Mutations in a nanobody designed against an Acidaminococcus HD domain-containing protein

The binder, a nanobody, covers a mostly helical surface of an HD domain-containing protein from Acidaminococcus, where hydrophobic side chains lie among charged and polar ones. All structures and outcomes here are computed predictions, and none comes from an assay.

Target sequence: MDKLVLAYEVAKKFHEGQKDRAGKPYINHVKFVSDQVLPLGEEYALVGMLHDTLEDTAMDRGTLEQLFGKTVADAVALLTHDKKVPYLDYVRQIKESGNPYAIAVKKADLRNNMDLTRLPEVTEKDRERVEKYRKAYGILSEA

Starting binder sequence: QVQLQESGGGLVQPGGSLRLSCAASGTISSFDLVGWYRQAPGKERELVASIFRNRYPGYAESVEGRFTISRDNVKNTLYLQMNSLKPEDTAMYYCRDQFSRSWGQGTQVTVSS

A model of the two together, with the target as the first chain:
């Protein structure tokens, strides 16, 4: 059946109650990222839909692989940030993996997170965060 | 907190069948993404089958075609129909709810002549 519909429903349940920094349901961010990479292929869109499900939720990698396949599970695992690892080192790990699904999804994620026009009021903390994301985007864009 | 109780295990001959059940109680808002795991002596626990609500089942290659996972939404009960059992299916079988990270206590399945 349509695996993207399944991925959306799973992600929606895992992100239930979560809000983005603009106060909107977090599932909207996840769907936006998925839509941005969909032109590259269905597996890109699946990775985009599921990219935060391992980071802040109880879903294990085996279940993800069983439902969506190894390609999707591997990319989602790469996108999962171990908070003990400094953020830019985590981004370098994604770049060095060479995984096209993880790289494309992280770039789309960063583009959405750098959009300050989504915020009702921009603080200095927001600007500092965007500068970090700009550095991360640069890392992922290196030849 | 979800509490999970497995049942239906036992001793069966090769080629036989068993049906495992996992009853959920407690905090009912989770139990949507659930699965069966098994652990043979001296081995790591492995995922056997998973299902989202009562749709979209997934199976380990070693059991595909022989095992069927299903769920009763009314009773909040997860099932595993195991057919064509082989000695290598011998293990303690556990259910797990992914959203709550809850495990059951397990039910033993032994396949031997």
């Amino acid at each position: 059946m349509d695996k993207l519909v399944l991925a959306y429903e799973v992600a929606k349940k895992f992100h239930e109650g979560q809000k983005d920094r603009a106060g909107k349901p977090y599932i909207n961010h996840v769907k936006f990222v998925s839509d941005q990479v969909l032109p590259l292929g269905e597996e890109y869109a699946l990775v985009g839909m599921l990219h935060d499900t391992l980071e802040d939720t109880a879903m294990d990698r085996g279940t993800l692989e069983q439902l969506f396949g190894k390609t999707v599970a591997d990319a989602v695992a790469l996108l999962t940030h171990d908070k003990k690892v400094p953020y830019l080192d985590y981004v370098r790990q994604i770049k060095e993996s060479g995984n096209p699904y993880a790289i494309a999804v992280k770039k789309a994620d960063l583009r959405n997170n750098m959009d300050l026009t989504r915020l009702p009021e921009v603080t200095e903390k927001d600007r500092e965060r965007v500068e970090k994301y700009r550095k991360a985007y640069g890392i992922l864009s290196e030849a | 907190q979800v509490q999970l109780q497995e049942s239906g295990g036992g001793l069966v001959q090769p080629g036989g069948s068993l049906r495992l059940s996992c009853a959920a109680s407690g905090t009912i808002s989770s139990f949507d993404l659930v699965g069966w795991y098994r652990q043979a002596p001296g081995k790591e626990r492995e995922l056997v089958a998973s299902i989202f609500r009562n749709r979209y089942p997934g199976y380990a290659e070693s059991v595909e075609g022989r095992f069927t996972i299903s769920r009763d939404n009314v009773k909040n009960t997860l099932y595993l129909q195991m057919n064509s059992l082989k000695p290598e299916d011998t293990a303690m079988y556990y259910c797990r709810d992914q959203f709550s990270r809850s495990w059951g206590q397990g039910t033993q399945v032994t396949v031997s002549s």

Residues are numbered sequentially along each chain, not by an antibody scheme. Each trial mutates the best design so far and is compared with it.

Trial 1 combines G58H in CDR2 with F99W in CDR3. The binder's G58 only grazes target Q66 and L67, while F99 rests against target K13 and F14. After these mutations, the binder is predicted to hold the target more loosely, and both are dropped. No reliable binding arrangement emerges. Both side chains grow, so crowding at either site is plausible.

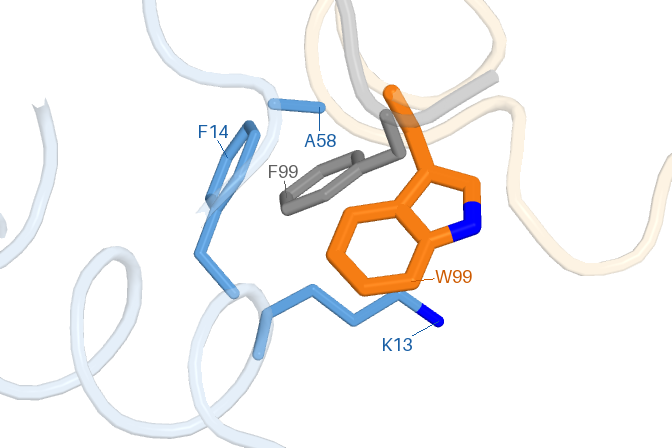
F99W near target K13, F14 and A58, with the old side chain gray, the new one orange and target residues blue. In every panel, a dashed line is a polar contact in that particular model; the description keeps to bonds found in a majority of the models.

Trial 2 pairs G58Y, again beside target Q66 and L67, with R96N in CDR3, where the arginine forms a salt bridge with target D60. The pair seems unfavorable to predicted binding and is discarded. Its placement on the target is uncertain. Asparagine cannot replace the charge pairing, and tyrosine may be too bulky, but the two effects cannot be separated.

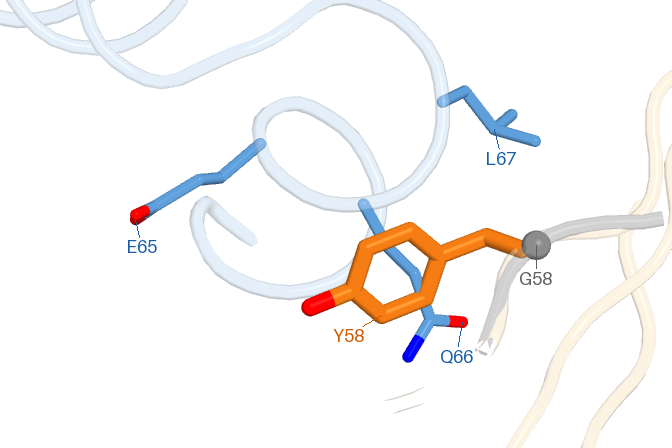
G58Y near target E65, Q66 and L67, with the variant laid onto the earlier design's pose.

Trial 3 makes S29R in CDR1, where the serine brushes target K13. The variant's predicted grip is about the same as before, so serine stays. Arginine also makes only glancing contact with K13, suggesting that its side chain adds little to the interface.

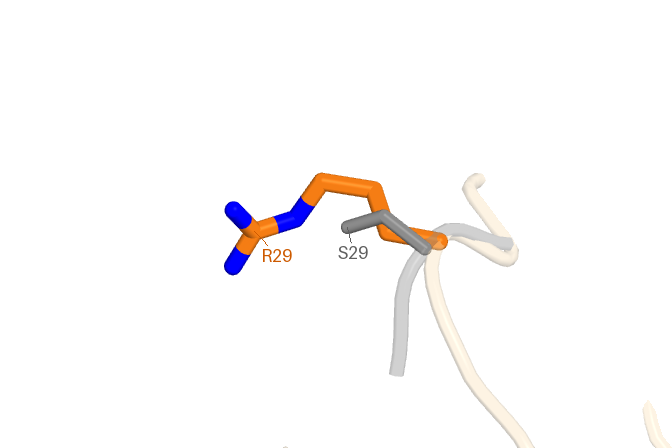
S29R, with no target residue close enough to be drawn.

Trial 4 combines S29D, near target K13, with R53I in CDR2, where the arginine forms a salt bridge with target E9. Incorporating both is expected to reduce affinity, and neither is kept. The complex cannot be modelled with confidence. Isoleucine leaves E9 without its partner, a plausible cost, although the aspartate may also contribute.

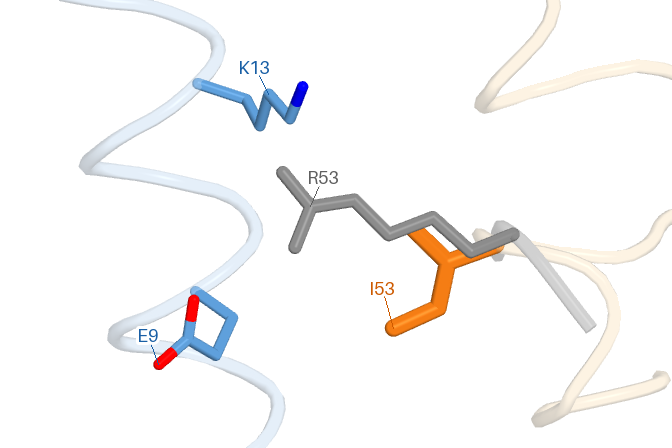
R53I near target E9 and K13.

Trial 5 introduces S29G and F99M, replacing the serine at the edge of target K13 and the phenylalanine against target K13 and F14. After these mutations, the binder is predicted to hold on far more tightly, and this becomes the best design so far. The backbone of G29 hydrogen-bonds to K13, and M99 lies against F14. Binder L33 gains contact with target L67. Binder Q98 reaches F14 and trades its hydrogen bond to the backbone of target D60 for one to that of target A58. Binder Y37 and L47 lose contact with target D60 and G62, respectively. Glycine's backbone freedom and methionine's flexibility may let the loops settle better, though neither can be credited alone.

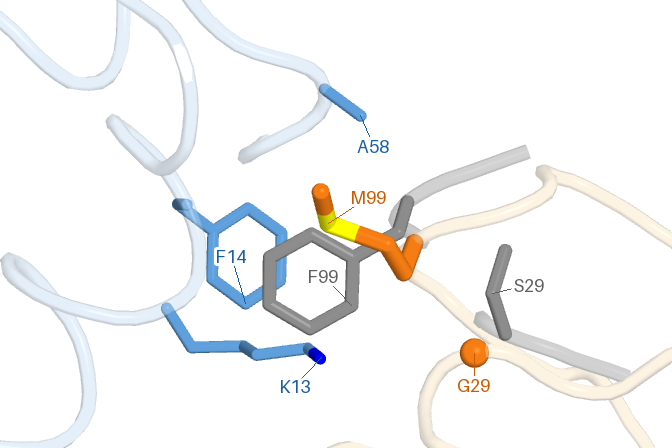
F99M and S29G near target K13, F14 and A58.

Trial 6 makes S30R at a CDR1 position with no persistent target contact. The mutation seems strongly unfavorable to predicted binding and is rejected. No dependable pose results, and the contacts do not explain why. A positive charge near target K13, or a disturbed loop, could be responsible.

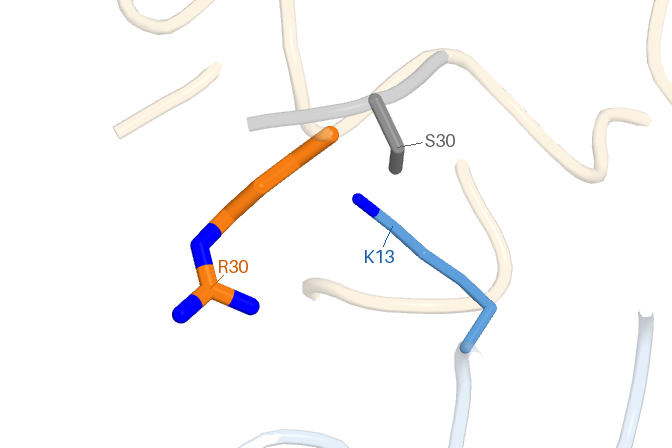
S30R near target K13.

Trial 7 combines G58A, beside target Q66 and L67, with Q98L in CDR3. The glutamine touches target F14 and hydrogen-bonds to target D60, T63 and the backbone of A58. The variant's predicted grip is far looser, and it is set aside. Its binding arrangement is unresolved. Leucine's side chain cannot form hydrogen bonds, which makes it the likelier cause.

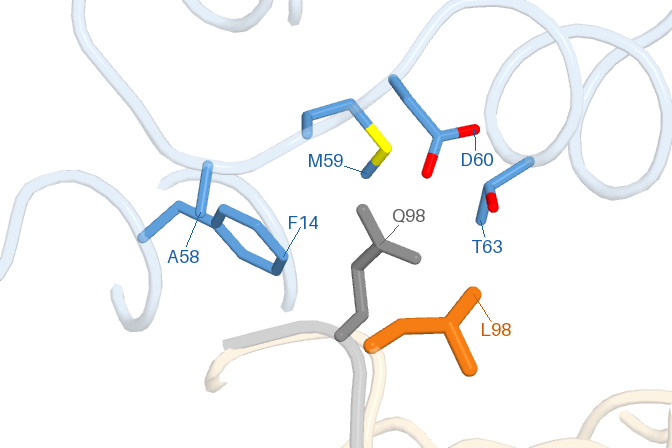
Q98L near target F14, A58, M59, D60 and T63.

Trial 8 pairs Y56F in CDR2 with Q98F. In the best design so far, Y56 contacts target M1, D2 and L6 and hydrogen-bonds to the backbone of M1 and D2, while Q98 bonds to target A58, D60 and T63. Incorporating both is expected to reduce affinity sharply, so they are dropped. No trustworthy complex emerges. Each mutation removes a polar group, and either loss might matter.

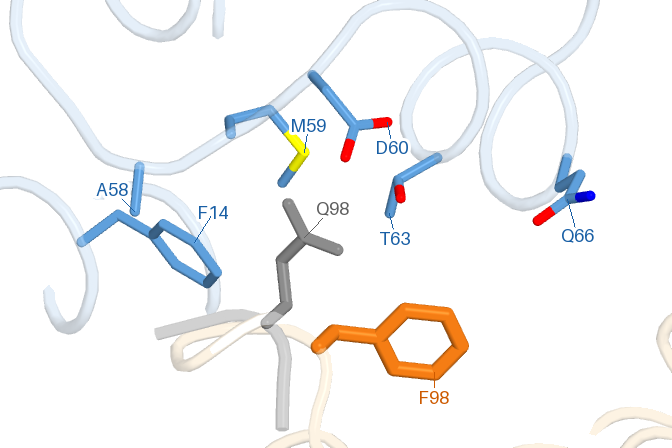
Q98F near target F14, A58, M59, D60, T63 and Q66.

Trial 9 makes Q98L alone, replacing the amide that bonds to target A58, D60 and T63. After this mutation, the binder is predicted to hold on far more loosely, and glutamine stays. The pose is again uncertain. Q98L is thus enough to account for trial 7, probably because leucine leaves polar target groups unpaired.

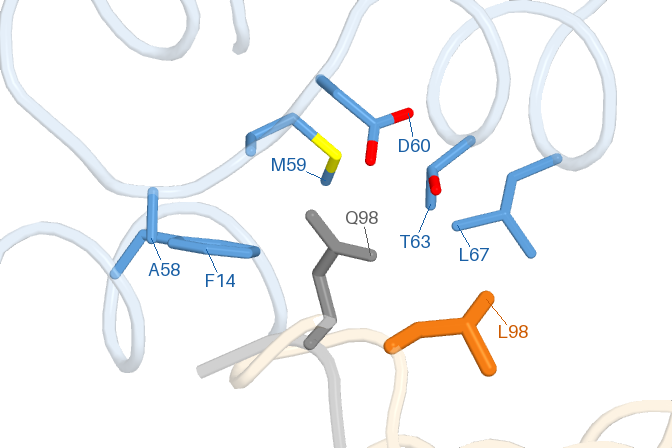
Q98L near target F14, A58, M59, D60, T63 and L67.

Trial 10 makes Y56W, replacing the tyrosine that lies against target M1, D2 and L6 and bonds to the backbone of M1 and D2. The mutation seems favorable to predicted binding and is carried forward. Tryptophan gives up those hydrogen bonds and rests on target V5 and L6. Its broader ring probably covers this hydrophobic helix surface well enough to outweigh the loss.

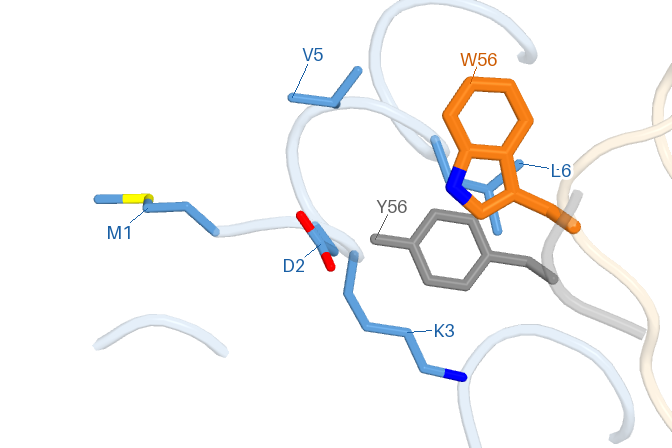
Y56W near target M1, D2, K3, V5 and L6.

Trial 11 combines S30M with G58A. The serine has no lasting target contact, and the glycine skims target Q66 and L67. The variant's predicted grip is tighter than before, and both mutations are kept. Binder A58 now fits against Q66 and L67, and binder Y37 gains a hydrogen bond to target T63. The methyl group plausibly fills a small gap. M30 stays clear of the target, but an indirect contribution cannot be excluded.

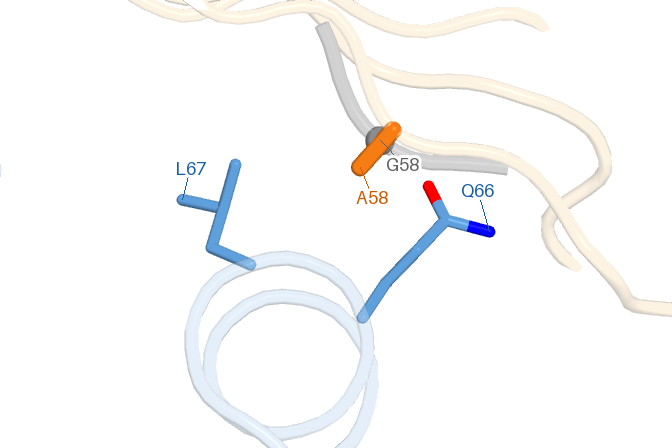
G58A near target Q66 and L67.

Trial 12 makes M30S and A58N in the binder, replacing the methionine that lies away from the interface and the alanine against target Q66 and L67. Incorporating both is expected to reduce affinity greatly, so neither is retained. S30 still has no stable contact. N58 keeps the alanine's contacts and adds a hydrogen bond to target K3, but binder L33 loses target M59. The larger side chain may shift the binder, or M30 may have supported CDR1.

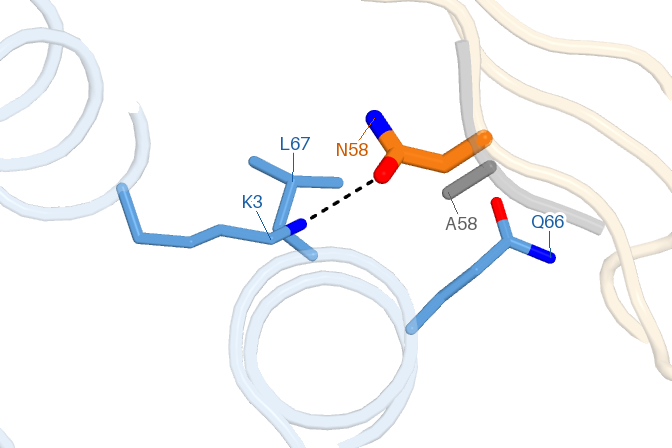
A58N near target K3, Q66 and L67.

Trial 13 makes Q98H, replacing the glutamine that touches target F14 and bonds to target A58, D60 and T63. After this mutation, the binder is predicted to hold on far more loosely, and it is discarded. Histidine still bonds to D60 and T63 and leans on T63, but loses F14 and the A58 backbone. Binder R101 also loses its bond to that backbone, and binder L33 loses target M59. Polarity alone appears insufficient, and glutamine's reach and flexibility probably matter too.

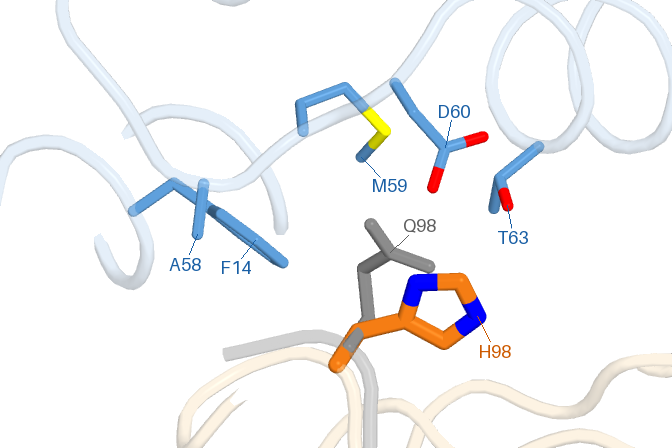
Q98H near target F14, A58, M59, D60 and T63.

Trial 14 makes F52L in CDR2, where the ring lies across target L6, E9 and V10. The mutation seems strongly unfavorable to predicted binding, so phenylalanine stays. The variant has no convincing pose. Leucine is also hydrophobic, but is probably too small to replace the flat ring on this helix.

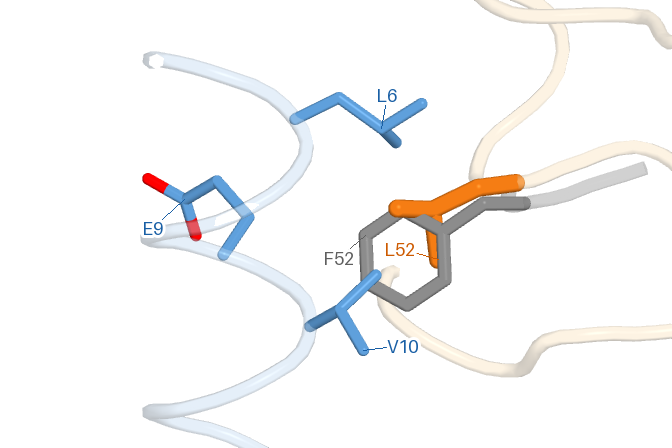
F52L near target L6, E9 and V10.

Trial 15 combines L33D in CDR1 with Y59I in CDR2. The leucine sits among target F14, M59, T63 and L67, while the tyrosine just reaches target Q66. The variant's predicted grip is far looser, and it is not kept. The binder adopts a different pose, with D33 forming salt bridges to target K107 and R111 and a hydrogen bond to target Y137, and I59 making no consistent contact. Burying a charge in the original, largely hydrophobic site is probably too costly, though Y59I may share responsibility.

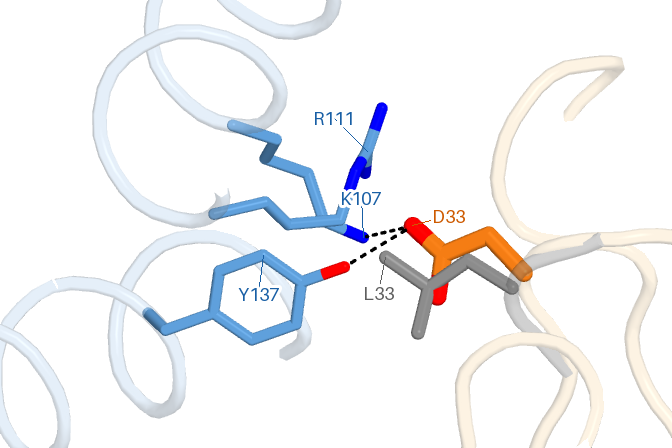
L33D near target K107, R111 and Y137, with the old binder laid onto the new pose.

The best design overall comes from trial 11 and carries S29G, S30M, Y56W, G58A and F99M. It is predicted to bind far better than the starting design, with a confidently modelled interface.

Final binder sequence: QVQLQESGGGLVQPGGSLRLSCAASGTIGMFDLVGWYRQAPGKERELVASIFRNRWPAYAESVEGRFTISRDNVKNTLYLQMNSLKPEDTAMYYCRDQMSRSWGQGTQVTVSS

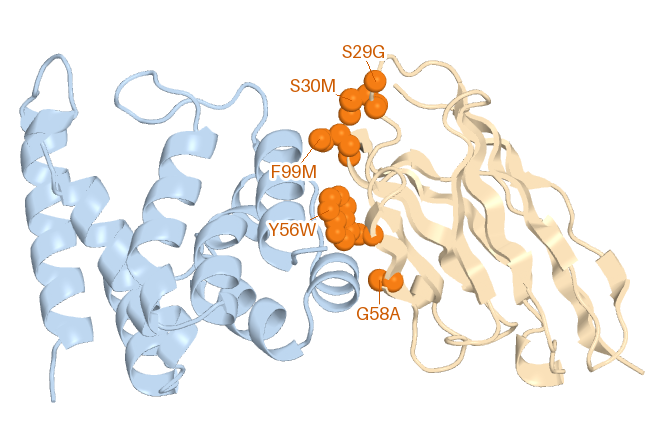
The whole final complex, with the target pale blue, the binder pale orange and side chains that differ from the start as orange spheres.

The predictions favor a binder that covers the target's hydrophobic patches with closely fitting side chains: aromatic F52 and W56 over target V5, L6 and V10, L33 against target F14, M59 and L67, and flexible M99 beside F14. They favor glutamine at binder position 98 for hydrogen bonds to target D60, T63 and the A58 backbone. Binder D32, R53 and R96 supply opposite charges to target K13, E9 and D60, respectively, although none is tested alone. Small residues appear to suit binder positions 29 and 58, with glycine bonding to target K13 and alanine fitting against target Q66 and L67.

The clearest changes to avoid in the binder are leucine or histidine at 98, leucine at 52 and arginine at 30. On the weaker evidence of paired mutations, the predictions also disfavor a negative charge at 33, tryptophan at 99, side chains larger than alanine at 58, and removal of the arginine at 53 or 96.